Nanobody mutations against a Tsi6 domain-containing protein

The starting design is a nanobody (VHH) modelled against the helices and an adjoining loop of a Tsi6 domain-containing protein from Nitrospirillum. Nothing here is measured in a lab; every structure and every effect is computed.

Target sequence: MSDDDDVHEGVIVPDLIRDALARCRRLREQWPDIATFASVHRQLDYLLKVATDPVADRSRLTDIVIGVQAAREVETIDPDLADLLHTINAWANAWAERLATLK

Starting nanobody: QVQLVETGGGLVQAGGSLRLSCAASGNISNIFVMGWFRQAPGKQRELVAAILNTGRTTYADSVKGRFTISRDNTKGSVYLQMNSLKPEDTAVYYCAALTMDSSGTEEEYWGRGTQVTVSS

In silico complex, binder last:
Amino acid sequence: MSDDDDVHEGVIVPDLIRDALARCRRLREQWPDIATFASVHRQLDYLLKVATDPVADRSRLTDIVIGVQAAREVETIDPDLADLLHTINAWANAWAERLATLK
Amino acid sequence: QVQLVETGGGLVQAGGSLRLSCAASGNISNIFVMGWFRQAPGKQRELVAAILNTGRTTYADSVKGRFTISRDNTKGSVYLQMNSLKPEDTAVYYCAALTMDSSGTEEEYWGRGTQVTVSS
């Protein structure tokens, strides 16, 4: 029982990201040729690592563009996924801003 | 630290409505996300609805169109209006909050849960 330690696992953000991943997988099955959904999926995979692994590489948070993709490309196709992406993007931006001030 | 207290659970007939309330107290200025999760017996906990400090909301597919999350900015309370309830909505409903301070430290807070039972 040297456990999946509850103290170090958040639930809220990882569950938001997992929900977005599930929705994104469905969109990729339906529209496999739209590169945007593959790009969103890769960014969400990275963000899930950031949200669940205390030693994850956070240097690429400034490369996250899922908020722009939500507004420009996802919202008209899947507004629920777009809402999730905006939420997750706000979390990623808060991290990136705080890391920049700790330099 | 934040304390979360849920109210409004109970027994209701299918097709009925309930309104859940979550009162947050303590150092609530750093709350980034508040929301509702639920867990039915033998099932994994699932997100129901969440609201950001900006007012942006998200919902699980199974509840969209039937449930509405809202916040009373004057009291720091979050509500879940549940309409057109179904037996599959039967679960313990938990209020949850994520705080994020200026140094990037995150903390999660959870209420004890309130039972919602929807009879057919």

Numbering is sequential along each chain and follows no antibody scheme. The nanobody's framework residues F37, L47 and W110, with A96 and E108 of CDR3, cover the target's G10 to L16 stretch. In CDR2, L52, R56 and T58 rest on target T87, H86 and L84, while framework D61 and K64 form salt bridges with target R23 and D80. F32 of CDR1 and M100, D101 and E106 of CDR3 meet the target's helical face from A90 to R98. Each mutant is compared with the baseline, the best design so far.

1. Is the G104V/E108Y mutant likely to improve, impair or maintain binding? Prediction: It likely impairs binding and is dropped. Binder G104 grazes target W95 and R98, while binder E108 lies against target G10, V11 and I12, hydrogen bonding to the backbone of the latter two. The mutant cannot be placed reliably. Both mutations add bulk, and either could be responsible.

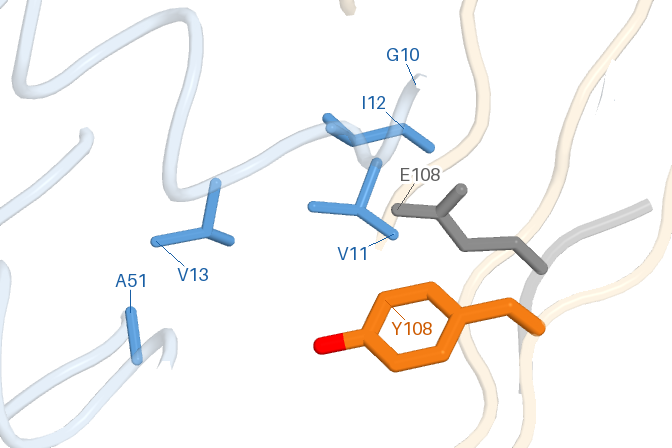
E108Y near target G10, V11, I12, V13 and A51, with the old side chain gray, the new one orange and target residues blue. Here and below, any dashes link polar atoms that lie close in one sampled model; a bond that most other predictions lack is treated as absent in the text.

2. Is E108M a gain, a loss or neutral for predicted binding? Prediction: A large loss, so E108 stays. No dependable pose emerges. Methionine is long and flexible like glutamate but lacks its polar tip, which suggests that a greasy side chain is a poor partner for the backbone of target V11 and I12.

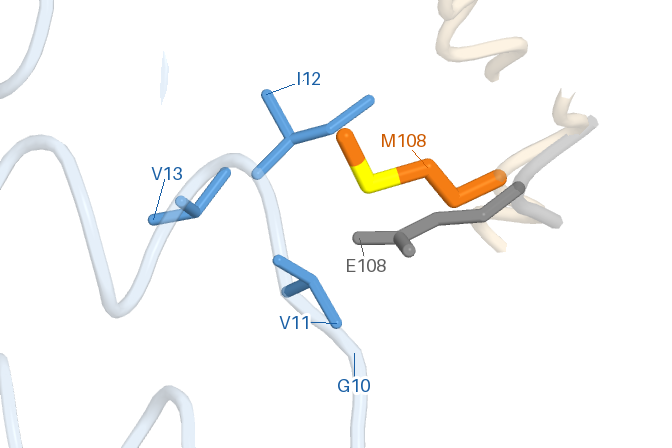
E108M laid onto the baseline pose, beside target G10, V11, I12 and V13.

3. How does D101I look for binding? Prediction: Unremarkable, with binding about unchanged, and it is not kept. Binder D101 makes a backbone hydrogen bond to target R98. Isoleucine finds no lasting contact, and binder M100 also loses its packing against that arginine, so these contacts appear dispensable here.

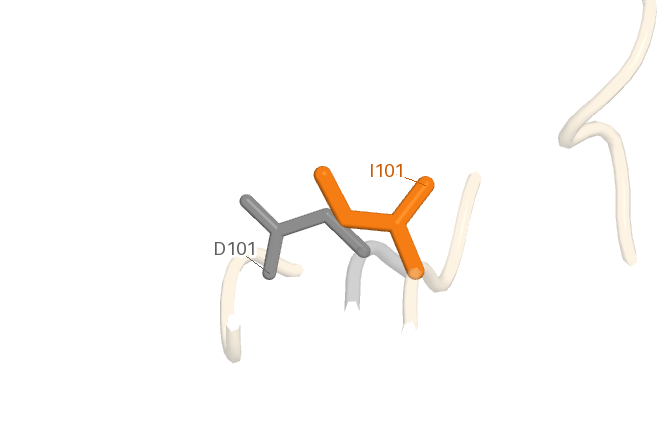
D101I, with no target residue close enough to draw.

4. Might M100L/E108D be expected to bind the target more poorly? Prediction: Yes, much poorer binding is expected, and the baseline stands. Binder M100 spreads over target W91, A94, W95 and R98, and binder E108 reaches the loop at target V11. Leucine branches and aspartate shortens that reach, but with no trustworthy pose and both changed together, the cause stays open.

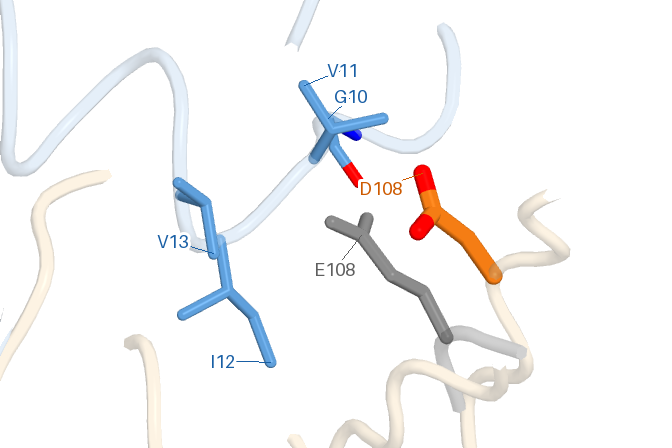
E108D beside target G10, V11, I12 and V13.

5. Does A96R/L98I seem likely to improve, impair or maintain binding? Prediction: It likely impairs binding severely and is discarded. Binder A96 sits against target I12, and binder L98 brushes target I12, V13 and W91. The mutant's placement is uncertain. A long, charged arginine may not fit where alanine meets a hydrophobic side chain, though isoleucine's different branching could also matter.

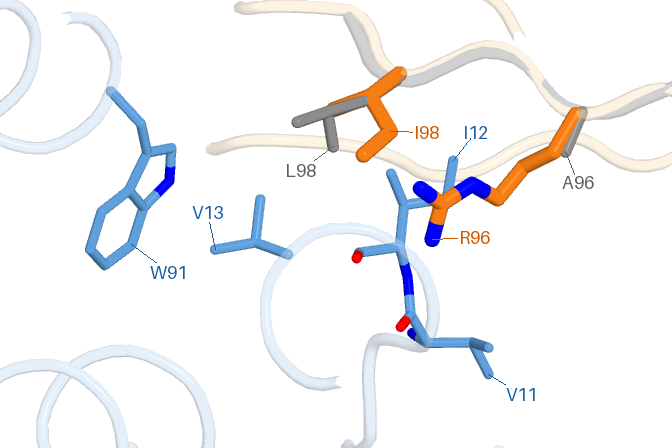
A96R and L98I laid onto the baseline pose, with target V11, I12, V13 and W91.

6. Which label suits V33I for binding: gain, loss or neutral? Prediction: Gain, and this mutant becomes the baseline. In CDR1, V33 only skims target I12, whereas isoleucine lightly reaches target I12, V13 and L16. Its extra carbon plausibly fills a little space over this hydrophobic patch.

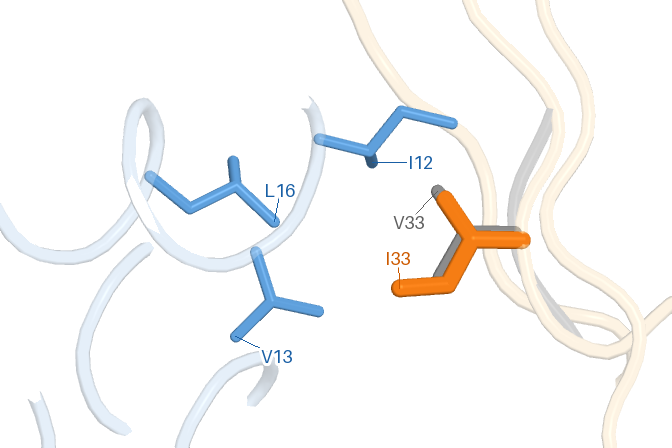
V33I beside target I12, V13 and L16.

7. How does L98K/S102N look for binding? Prediction: Very poor; binding deteriorates sharply, and neither mutation is kept. Lysine presses on target I12 and V13, which leucine only brushes, and asparagine adds a faint touch of target L102 to serine's with target R98. The baseline's salt bridge from binder K64 to target D83 disappears. Placing a charge against hydrophobic residues may be costly, although L98K is not tested alone.

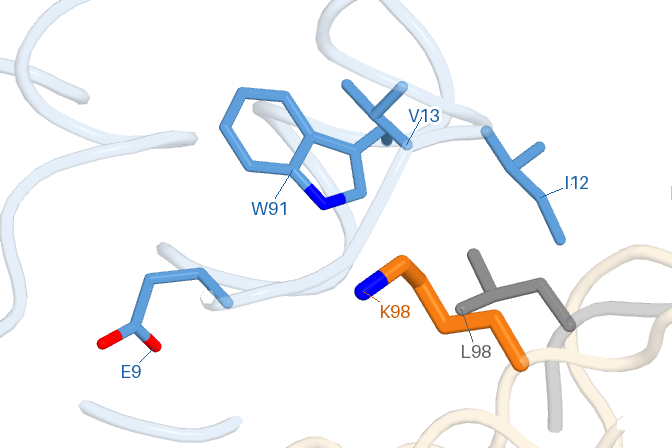
L98K with target E9, I12, V13 and W91.

8. Should I33Y/R56Q be expected to bind more poorly? Prediction: Yes, far more poorly, so the baseline holds. Binder I33 lies lightly on target I12, V13 and L16, while binder R56 rests on target H86 and forms a salt bridge with target D83. The mutant has no convincing pose. Crowding by tyrosine, loss of arginine's charge, or both could explain this.

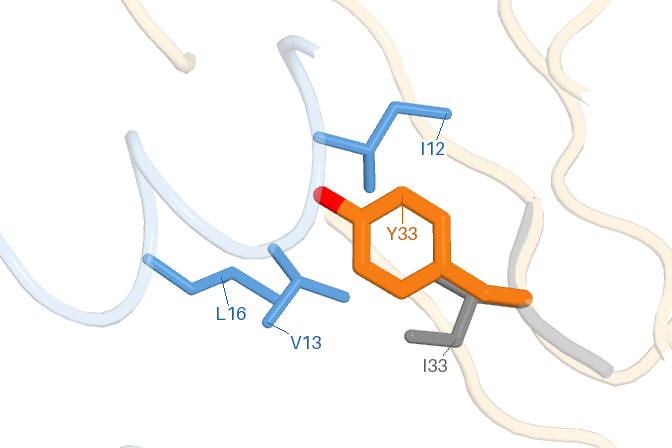
I33Y laid onto the baseline pose, near target I12, V13 and L16.

9. Would L98Y/E108R likely improve, impair or maintain binding? Prediction: It likely impairs binding greatly and is set aside. Binder L98 and E108 both lie by target I12, and the new contacts cannot be established. A bulky ring and a longer side chain of reversed charge may be more than this area accommodates.

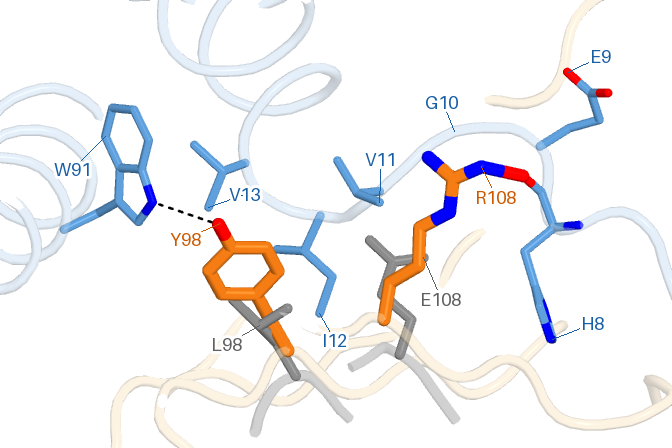
L98Y and E108R with target H8 through V13 and W91.

10. Does L52I/T57S count as a gain, a loss or neutral for binding? Prediction: Neutral, and the baseline is unchanged. In CDR2, isoleucine lies against target T87 as leucine does, and serine keeps threonine's glancing contact with target D83. These conservative mutations seem to preserve the local fit.

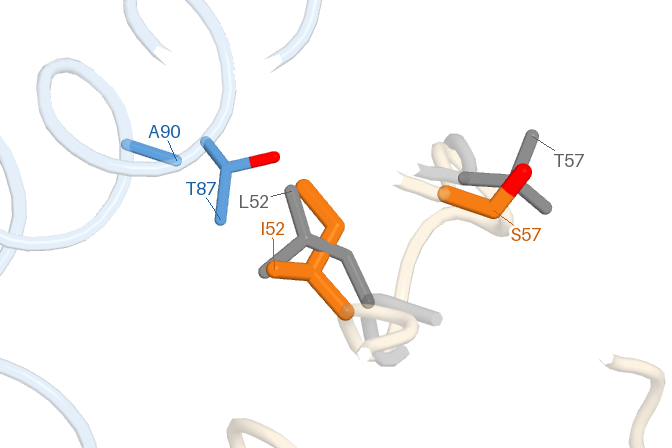
L52I and T57S with target T87 and A90.

11. What is the binding outlook for F32Y/L52Y? Prediction: Very poor; binding falls steeply, and both are dropped. Binder F32 covers target A90, W91 and A94, and binder L52 meets target T87. The mutant yields no reliable arrangement. A hydroxyl may be unwelcome on the first, largely nonpolar surface, or a ring may be too large at the second.

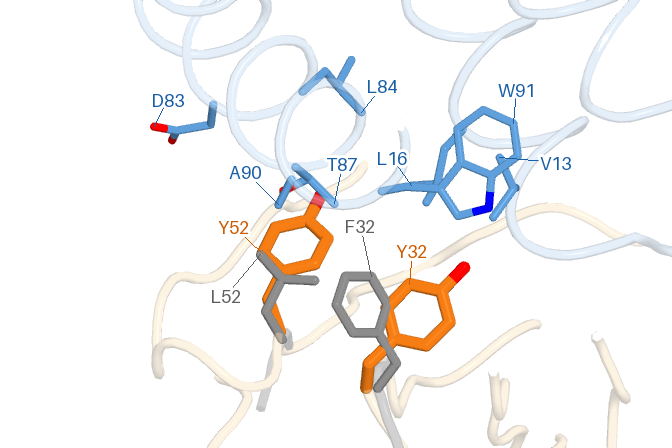
F32Y and L52Y laid onto the baseline pose, with target residues including L84, T87, A90 and W91.

12. Might L98H be expected to weaken binding? Prediction: Yes, much weaker binding is expected, and it is not adopted. Histidine packs against target I12 and V13, whereas leucine only grazes those residues and target W91. In this baseline, the polar ring may meet hydrophobic surface without a compensating hydrogen bond. Closer contact need not be favorable contact.

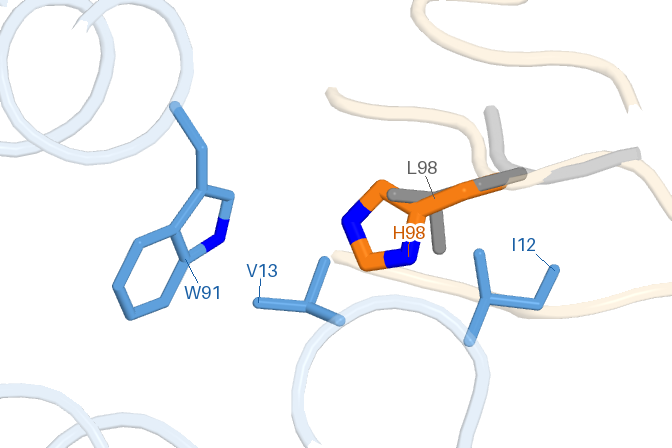
L98H beside target I12, V13 and W91.

13. Is R56K/M100R likely to improve, impair or maintain binding? Prediction: It likely impairs binding heavily, leaving the baseline in place. No pose is dependable. Lysine keeps the charge that binder R56 offers target D83, though with a different shape. Replacing binder M100 with arginine brings a positive charge toward target W91, A94 and R98, so repulsion from the last is a plausible but unproven cause.

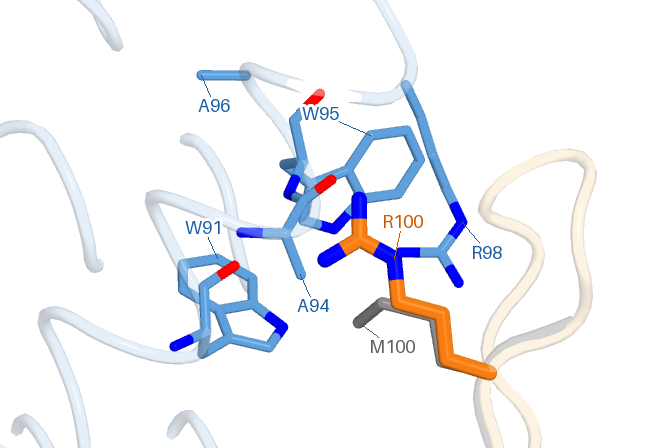
M100R laid onto the baseline pose, with target W91, A94, W95, A96 and R98.

14. Is A96E/L98I a gain, a loss or neutral for binding? Prediction: A large loss, and it is discarded. The mutant cannot be positioned with confidence. Glutamate, like arginine, would put bulk and charge where binder A96 meets target I12. However, both mutants at this position also carry L98I, near target V13 and W91, so that shared mutation could equally be responsible.

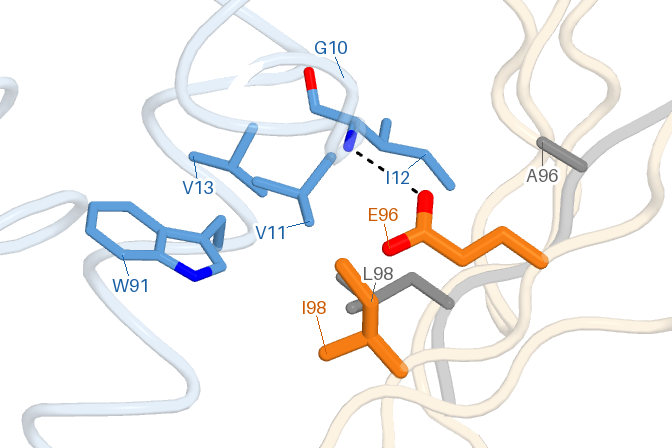
A96E and L98I with target G10, V11, I12, V13 and W91.

15. How does M100F/E106Q look for binding? Prediction: Promising; binding improves, and both mutations join the baseline. Binder M100 covers target W91, A94 and R98 in the preceding baseline, and phenylalanine takes in target W95 as well. Glutamine keeps glutamate's hydrogen bond to target W91 but gives up its contacts with target W95. An aromatic ring plausibly suits this tryptophan-rich face, though the two mutations' contributions cannot be separated.

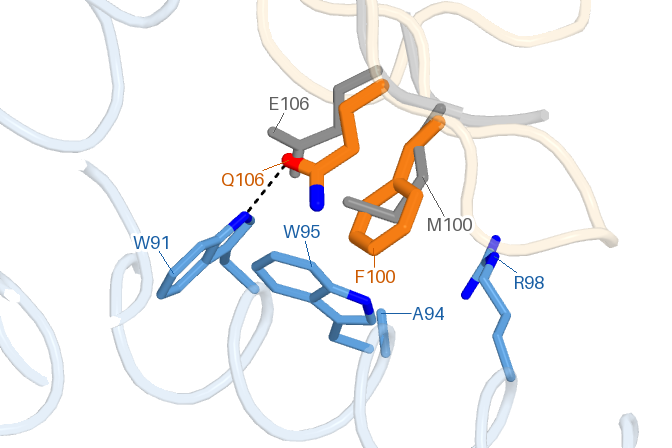
M100F and E106Q with target W91, A94, W95 and R98.

16. Might T57S/E107Y be expected to bind more poorly? Prediction: No; binding should be similar, and neither is carried forward. Serine skims target D83 as threonine does, and binder position 107 has no consistent contact before or after. Elsewhere, binder G104 gains a backbone hydrogen bond to target W95 and binder K64 loses its salt bridge with target D83, changes that may offset each other.

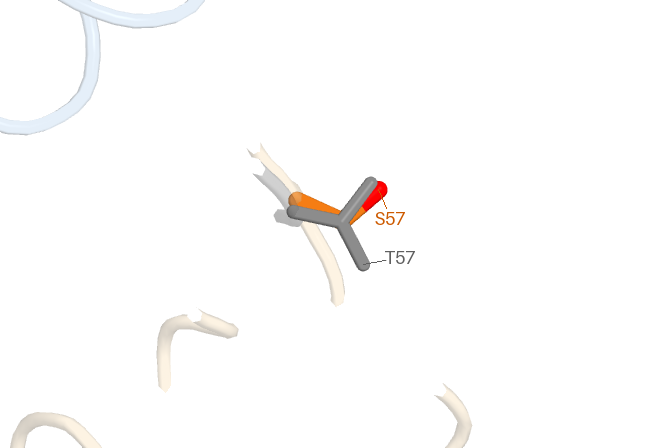
T57S, with no target residue near enough to draw.

17. Would L52I/L98H likely improve, impair or maintain binding? Prediction: It likely maintains binding, and the baseline stays. Binder position 52 goes from packing against target T87 to brushing target T87 and A90. Histidine replaces leucine's light contacts by settling on target V13 and W91, rather than on I12 and V13 as in mutant 12. That shift may explain why it is now tolerated, and could stem from the binder's F100, Q106 or I52.

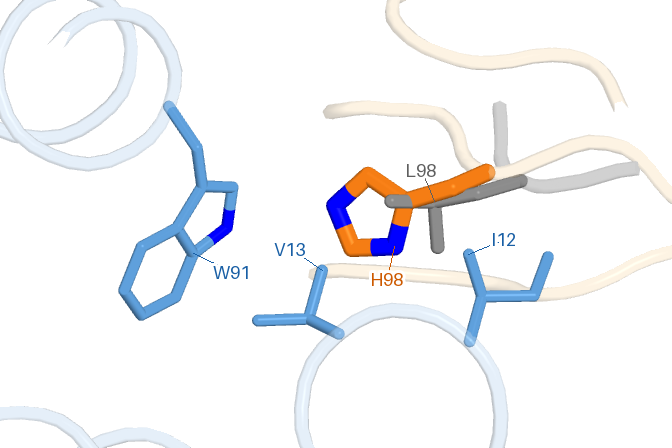
L98H with target I12, V13 and W91.

18. Which label fits L98H/E108N for binding: gain, loss or neutral? Prediction: Gain, and both enter the baseline. Where leucine makes only light contact, histidine rests on target V13 and hydrogen bonds to target W91. Asparagine keeps contact with target V11 without glutamate's backbone hydrogen bonds. Binder F37, L47 and R56 gain packing against target G10, D15 and T87, respectively. Binder K64 loses its packing against target D80 and its salt bridge with target D83, and binder Q106 loses its hydrogen bond to target W91. Histidine may take over that role as the interface resettles, but neither mutation earns sole credit.

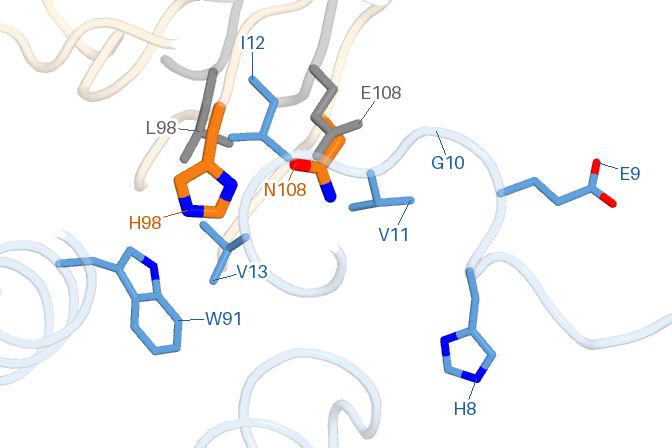
L98H and E108N with target H8 through V13 and W91.

The best design overall is mutant 18, carrying V33I, L98H, M100F, E106Q and E108N. It is predicted to bind far better than the starting design, and its interface is modelled with confidence.

Final nanobody: QVQLVETGGGLVQAGGSLRLSCAASGNISNIFIMGWFRQAPGKQRELVAAILNTGRTTYADSVKGRFTISRDNTKGSVYLQMNSLKPEDTAVYYCAAHTFDSSGTQENYWGRGTQVTVSS

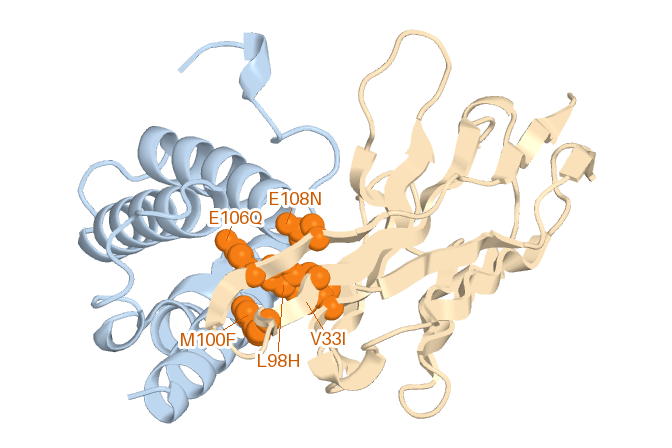
The final complex, with the target pale blue, the binder pale orange and side chains that differ from the start as orange spheres.

The predictions favor a binder that covers two largely hydrophobic areas of this target. Over the target's G10 to L16 stretch, binder F37, L47, A96 and W110 supply nonpolar packing, and isoleucine is preferred to valine at binder position 33, the only gain traced to a single mutation. Over the target's A90 to R98 face, the favored design has aromatic F32 and F100, the latter introduced with neutral, polar Q106, which ends up against target W95 and hydrogen bonded to the backbone of target V50 and A51.

Between these areas, histidine at binder position 98 is favored when it can hydrogen bond to target W91 and is accompanied by the small, polar N108, so its value depends on its neighbors. Leucine or isoleucine serves at binder position 52 by target T87. Binder R56 rests on target H86 and T87, and the charged binder residues D61 and K64 retain salt bridges with target R23 and D80.

The predictions disfavor methionine at binder position 108, and histidine at 98 without the accompanying mutations. With less certainty, because the mutations come in pairs, they also argue against charge at binder positions 96, 98 and 100, tyrosine at 32, 33, 52 and 98, and tyrosine, aspartate or arginine at 108.